Designing a small helical binder for a GGDEF domain protein

A tyrosine juts from a beta strand of the target, offering an aromatic ring to pack against and a hydroxyl to hydrogen-bond with. Around it lie leucines, a proline and several charged side chains. The target is a diguanylate cyclase (GGDEF) domain-containing protein from Deinococcus reticulitermitis.

Target sequence: MAQVLAGTSRARPRLLIMMDVHRFKTYNDIFGHATGDDVLRGLGRVLRRVLGGEGAYRLGGDEFALLPPTGTRPAHIAAHLEREVRAEAWPPGIGPVRLQAGAVLSTPGLSPHQWLRQADARLYRAKHARQGEDRWDVEFGRGDLGEPDAADEGAGDSGPP

Starting minibinder, 66 residues: MSERRRDRAELIAAAEEILRNGPSKSEENRRNFFAIIANFHEFLERFPDDPEARRLLRRLRAEMIV

Here is the predicted structure of the unmutated complex.
């Protein structure tokens, strides 16, 4: 019984990342909606460079869902995002934007709506962490990403697609 | 494989309906759109040789992708 079911439902875990732009409303309030739109366009360019144009989806406002290829390591995509945000040519007077993110690995039986809700909860915790107001980095939820240290045998670098 | 055939038919029907209506500006609608995309990804990992499912996934992504 159990061995047959295990063999037929062996999808590898996939990472979902929910993210937004730190203090995005402030860009609109201080610089106007045209500047806010330019910020979102810049983020779109960053996401296309990191994900190859295939894994970033805008959910509304400044909120994005990222669905990287199976096997993407959370730390690698976080580092890649940070590099590309720092390299992007932002509008005059706008420095590199700061991103907040929550990430969840899929598990058997987790529906996409449940998956989104869990990632949303991690994003909420990242936004309300008491580490001060200057958030420079993409932050993923700790301990729940399901990438234990024991799985890393390959020396291969899976770089951006 | 009556279950695969039923699951596939449900995915195709959901895709066709939401593509007909298009993504609205509502965050809830866009989250539903994303959920269908995620279900197609999972289906195609289990059954990668499905040209129609691949075509629908491409159309779904074109409506939502950044």
């Amino acid at each position: 019984m159990a061995q047959v079911l295990a063999g037929t439902s062996r999808a590898r875990p996939r990472l979902l990342i929910m993210m937004d732009v730190h203090r995005f409303k402030t860009y609109n309030d201080i610089f106007g909606h045209a500047t806010g739109d330019d910020v979102l366009r810049g983020l779109g360019r960053v996401l296309r460079r990191v994900l190859g144009g295939e894994g970033a989806y805008r959910l509304g406002g400044d909120e994005f869902a990222l669905l990287p290829p199976t096997g993407t390591r959370p730390a690698h995509i976080a580092a890649h995002l940070e590099r590309e945000v720092r390299a992007e040519a932002w509008p005059p007077g706008i420095g590199p934007v700061r991103l907040q993110a929550g990430a969840v690995l899929s598990t058997p039986g987790l529906s996409p709506h449940q998956w989104l809700r869990q990632a949303d909860a991690r994003l909420y915790r990242a936004k309300h962490a008491r580490q001060g107001e200057d958030r420079w980095d993409v932050e993923f939820g700790r301990g729940d990403l399901g990438e234990p240290d024991a799985a890393d045998e390959g020396a291969g670098d899976s770089g951006p697609p | 494989m009556s279950e695969r055939r039923r699951d596939r038919a449900e995915l195709i029907a959901a895709a066709e309906e939401i593509l007909r209506n298009g993504p609205s500006k509502s965050e809830e609608n866009r989250r539903n759109f994303f959920a269908i995309i995620a279900n197609f990804h999972e289906f195609l990992e289990r059954f990668p040789d499905d040209p129609e499912a691949r075509r629908l996934l491409r159309r779904l992504r074109a409506e939502m992708i950044v």

Every structure and outcome here was computed, with a model's assessment of the interface standing in for a binding experiment.

At the start, the binder's second helix lay across the site. Its Phe34 sat among that tyrosine, Tyr57, and the target's Leu16, Ala65, Leu67 and Leu116, while its Arg31 formed salt bridges with target Glu63 and Asp120. The binder's third helix and tail also reached Tyr57. Each design was made from the best one so far, called the parent sequence.

The first mutation, I65E, increased predicted affinity. In the binder's tail, isoleucine had rested against target Gly53 and Glu54. Glutamate touched Glu54 and Tyr57 and hydrogen-bonded to the target's Gly55 backbone. A polar residue may suit this spot better than a bulky hydrophobic one, despite the like charge nearby. This design became the parent sequence.

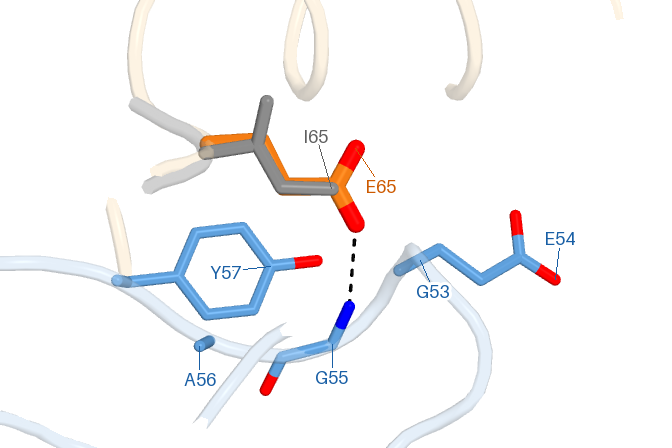
I65E beside target Gly53 to Tyr57, with the old side chain gray, the new one orange and target residues blue. The close-ups each come from a single predicted structure, whose polar contacts are dashed; a bond that most other predictions lack is treated as absent in the text.

H41R with E65L gave a poorer predicted binder. On the second helix, His41 had leaned on target Arg14. Arginine reached the backbones of target Glu54 and Leu67 but put a positive charge beside Arg14, while leucine in the tail gave up the Gly55 hydrogen bond. Either charge repulsion or the return of a greasy tail residue could have been responsible.

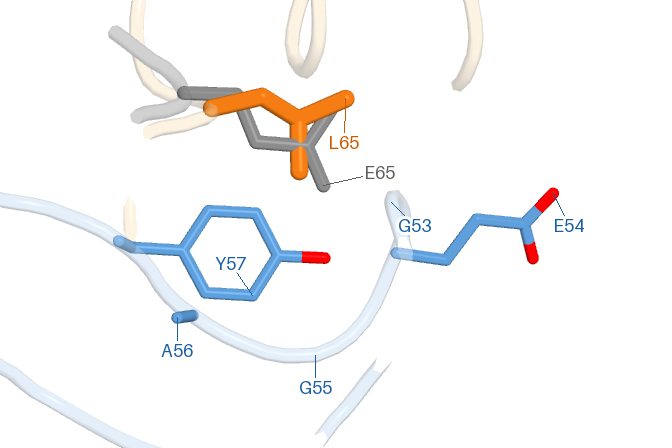
E65L beside target Glu54, Gly55 and Tyr57.

With R5P and M64I, the modelled interface improved greatly, and both were kept. Neither residue at binder position 5 made a lasting contact. At the end of the third helix, Ile64 lay against target Tyr57 as methionine had, and added a backbone-to-backbone hydrogen bond with target Arg58. Beta-branched isoleucine may favor that pairing, though proline could also have helped by stiffening its loop.

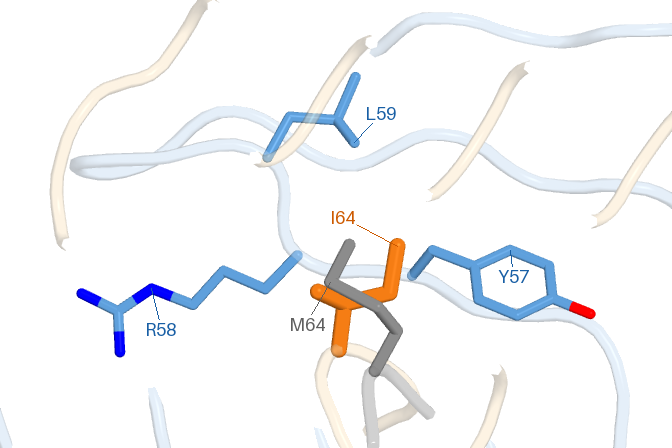
M64I beside target Tyr57, Arg58 and Leu59.

The predicted effect of R30E plus N32D was negative. On the second helix, position 30 stayed against target Leu59 and moved its hydrogen bond from the backbone of Arg58 to that of Gly60. Asp32 bonded to target His113 as asparagine had. The added negative charge may have been unwelcome near the target's Glu63 and Asp120.

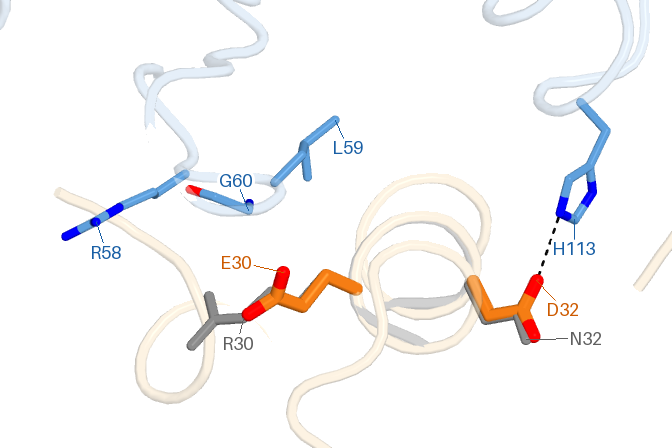
R30E and N32D with target Arg58, Leu59, Gly60 and His113.

R46K left predicted affinity about the same and was not adopted. This second-helix arginine had only grazed target Thr8 and Arg10, and lysine found no regular partner, so there was apparently little to lose.

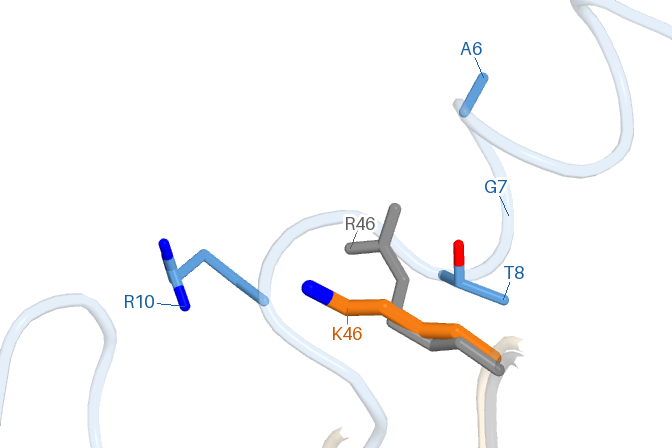
R46K near target Ala6, Gly7, Thr8 and Arg10.

The design carrying R31K and A35V was inferior by the score. Binder Arg31 had bridged target Glu63 and Asp120, whereas lysine paired only with Asp120. Val35 touched target Pro112 and His113 as alanine had, but binder Asn32 lost its hydrogen bond to His113. Arginine's broad guanidinium group probably spans two acids better, although valine's extra bulk may share the blame.

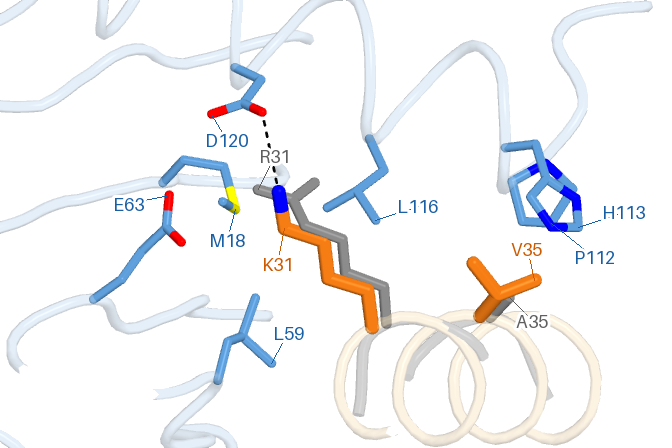
R31K and A35V with target Glu63, Pro112, His113 and Asp120.

V66A sharply decreased predicted affinity. The binder's terminal valine had nestled among target Gly44, Ala56, Tyr57, Arg58 and Phe64, pairing its backbone with Ala56. Alanine held none of these contacts, and binder residues 64 and 65 lost their hydrogen bonds too. Removing just two methyl groups seems to have unanchored the whole tail.

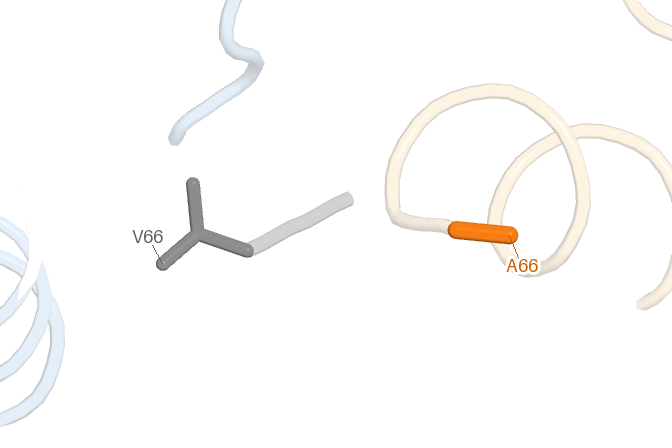
V66A, with the old binder laid onto the new pose and no target residue close enough to draw.

H41E had a neutral predicted effect. Where histidine had simply touched target Arg14, glutamate formed a salt bridge with it, but binder Glu45 lost its own bridge to that arginine. One ion pair apparently replaced another, and the parent sequence kept His41.

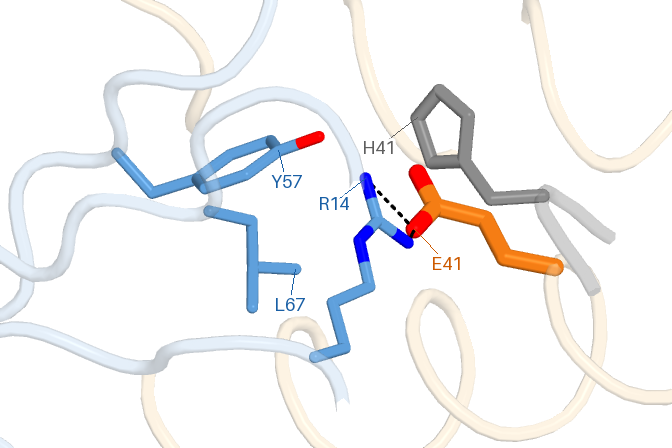
H41E with target Arg14, Tyr57 and Leu67.

E3D together with R61E produced a better predicted binder. In the binder's N-terminal loop, Glu3 had lacked a stable partner, but the shorter aspartate settled against target Ser111, Pro112 and His113, hydrogen-bonding to the serine and histidine. On the third helix, position 61 exchanged a salt bridge with target Glu54 for packing and a hydrogen bond with Tyr57. Binder Leu11 and Phe43 also gained contact with target Leu5. The broader interface may explain the gain, which cannot be assigned to either mutation alone. Both entered the parent sequence.

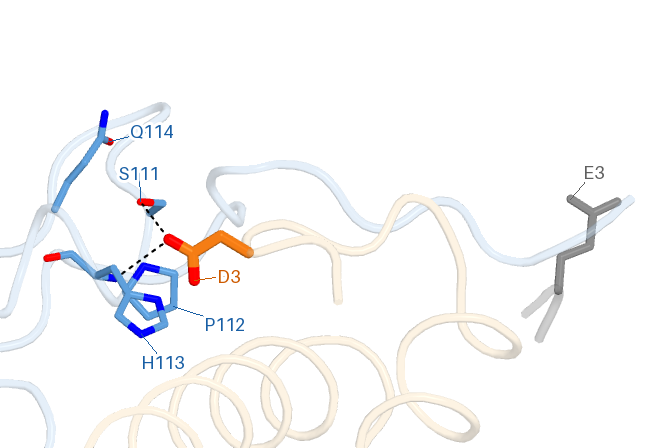
E3D beside target Ser111 to Gln114, with the old binder laid onto the new pose.

R46K, tried on this new parent sequence, was about level by the score. Arginine and lysine both merely brushed the target's N-terminal stretch around Val4, Leu5 and Thr8. Arginine stayed.

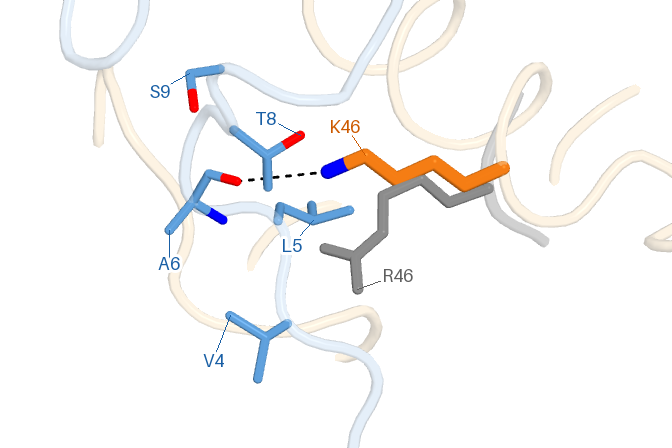
R46K near target Val4, Leu5, Ala6, Thr8 and Ser9.

M1L made no appreciable difference to predicted affinity and was dropped. The binder's first residue had no persistent contact with the target as either methionine or leucine.

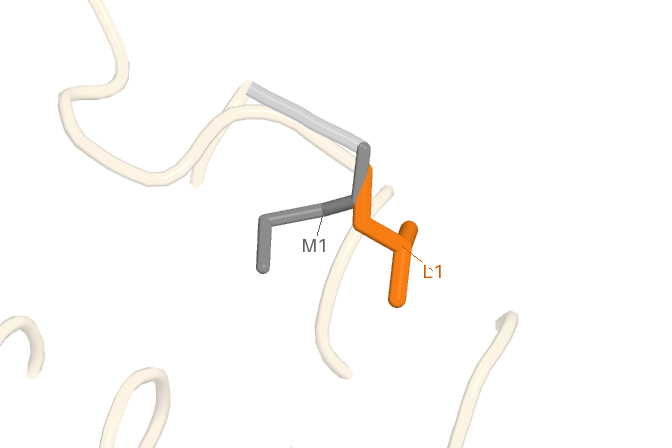
M1L, with no target residue close enough to draw.

After H41K, the modelled interface was about as good as before. Lysine kept histidine's contact with target Leu67 but lost the hydrogen bond it now made to Tyr57, suggesting that this bond contributed little. The parent sequence was unchanged.

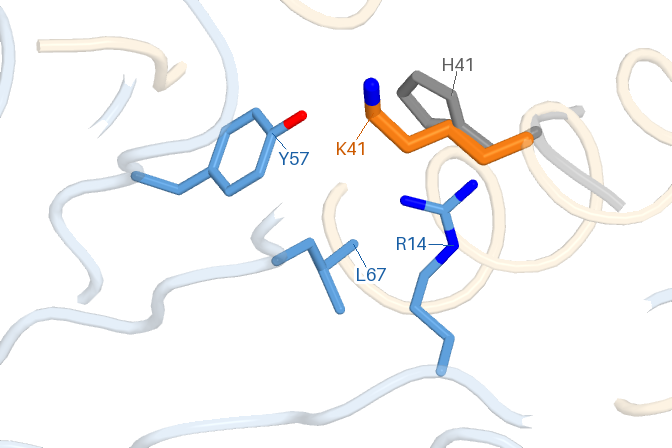
H41K with target Arg14, Tyr57 and Leu67.

With I37M and E65K, the modelled interface deteriorated badly. On the second helix, Met37 still lay against target Tyr57, but Lys65 lost glutamate's bond to target Gly55 and only skimmed the surface. The binder shifted, and its Asp3 lost hydrogen bonds to target Ser111 and the His113 backbone. Either longer side chain might have disturbed the fit around the tyrosine.

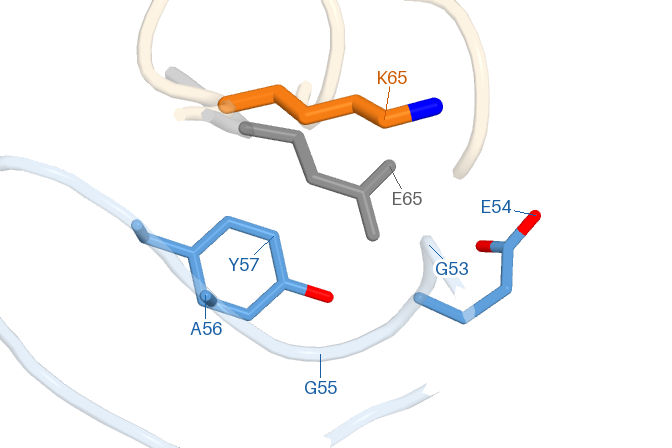
E65K near target Gly53 to Tyr57.

R6Y and N32Q together decreased predicted affinity. Binder Arg6 had paired backbones with target Leu5, and Asn32 had hydrogen-bonded to target His113. Neither replacement held a contact, and binder Asp3 lost part of its grip as well. Glutamine may be too long for the histidine bond, or tyrosine may have redirected the loop.

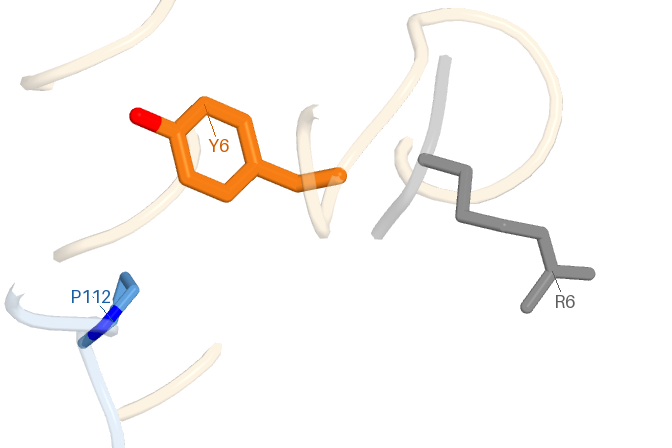
R6Y near target Pro112, with the old binder laid onto the new pose.

E65Q gave a comparable predicted binder and was not kept. Glutamine stayed against target Tyr57 without bonding to the Gly55 backbone. In this parent sequence, then, neither that bond nor the negative charge appeared essential.

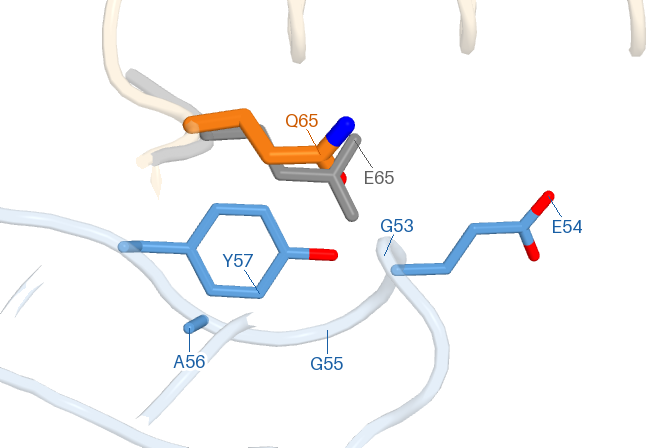
E65Q beside target Glu54, Gly55 and Tyr57.

The pair I37V and E45G was far inferior by the score. The smaller Val37 still touched target Tyr57, and glycine removed only fleeting contacts with target Arg12 and Thr70. Binder Asp3 again lost bonds to the target. The local changes hardly explain so large a drop, but glycine may have destabilized the second helix, and valine also favors helices less than isoleucine does.

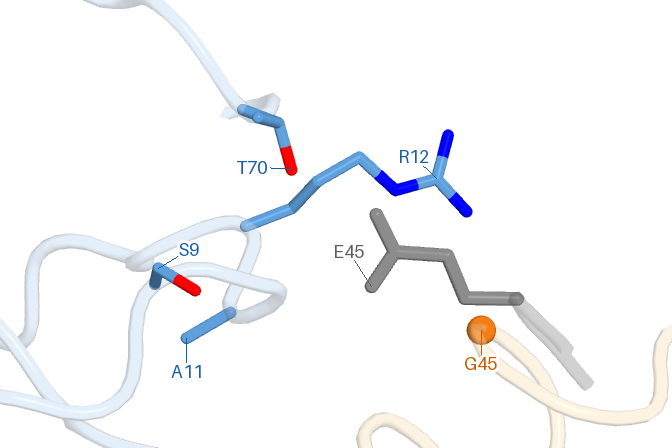
E45G near target Ser9, Ala11, Arg12 and Thr70.

Predicted affinity held roughly steady with E45D and E65A, and neither was carried forward. Asp45 replaced glutamate's glancing contacts with a salt bridge to target Arg14, while Ala65 touched target Tyr57 without the Gly55 bond. Both mutations may have been harmless, or their effects may have cancelled.

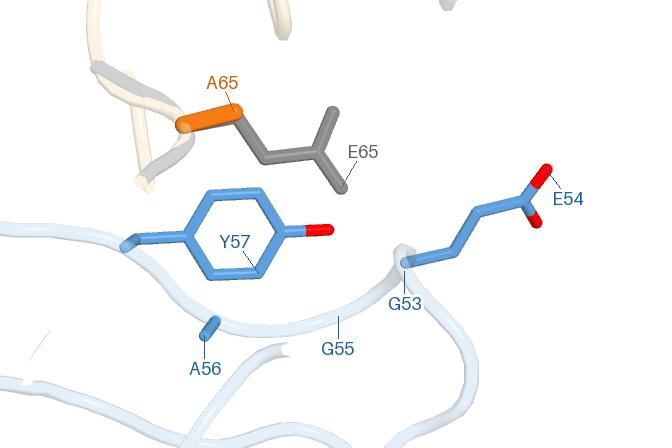
E65A beside target Glu54, Gly55 and Tyr57.

N39D had a strongly negative predicted effect. Asparagine and aspartate both sat against target Pro112 from the second helix, but binder Asp3 lost its hydrogen bonds to the flanking Ser111 and His113. Since the two side chains are nearly the same shape, charge is the likely cause: a second carboxylate at this patch may have repelled Asp3.

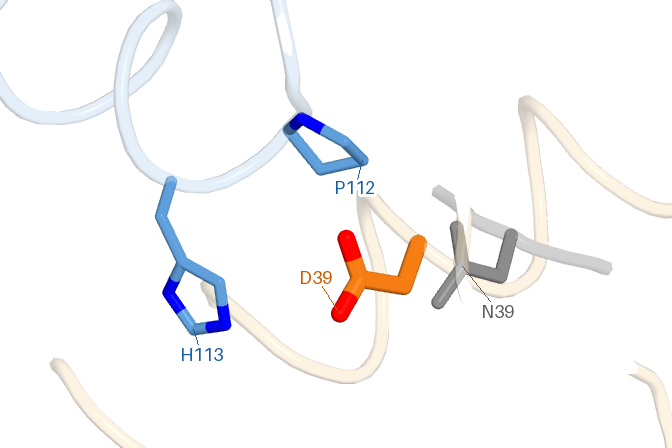
N39D beside target Pro112 and His113.

The best design overall was the one that added E3D and R61E to I65E, R5P and M64I. It was a far better predicted binder than the start, and its interface was modelled with confidence.

Final sequence: MSDRPRDRAELIAAAEEILRNGPSKSEENRRNFFAIIANFHEFLERFPDDPEARRLLRRLEAEIEV

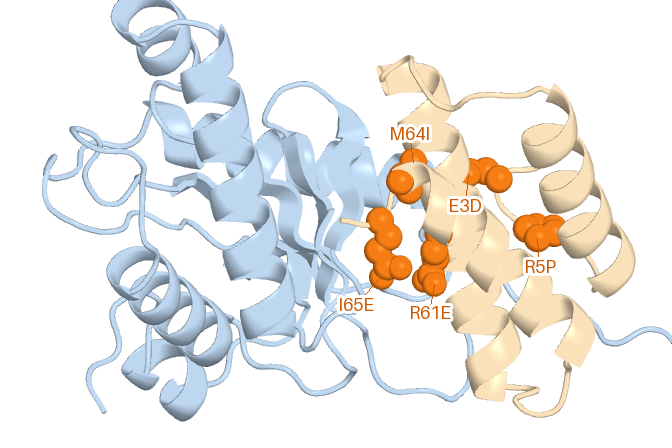
The final complex, with the target pale blue, the binder pale orange and side chains that differ from the start as orange spheres.

Against this target, the predictions favor a binder that surrounds Tyr57 and pairs its backbone with that strand. The clearest requirement is a hydrophobic anchor at binder position 66, where valine filled a hollow that alanine could not hold. Binder Ile37, Glu61 and Ile64 also meet the tyrosine, though none was tested alone, and Phe34, never varied, covers the neighboring hydrophobic patch. Position 65 accepted glutamate, glutamine or, in a paired change, alanine, while designs with isoleucine, leucine or lysine there fared worse.

Around the target's Pro112 and His113, the predictions favor short polar side chains on the binder: Asp3, Asn32 and an uncharged Asn39. The favored design also keeps arginines at 30 and 31, the latter bridging target Glu63 and Asp120. Binder positions 1 and 46 tolerated conservative changes, and 41 accepted glutamate or lysine. The changes to avoid are shrinking Val66 and placing an acid at 39, and, on the weaker evidence of paired mutations, adding acids at 30 and 32, replacing Ile37 or putting glycine into the second helix.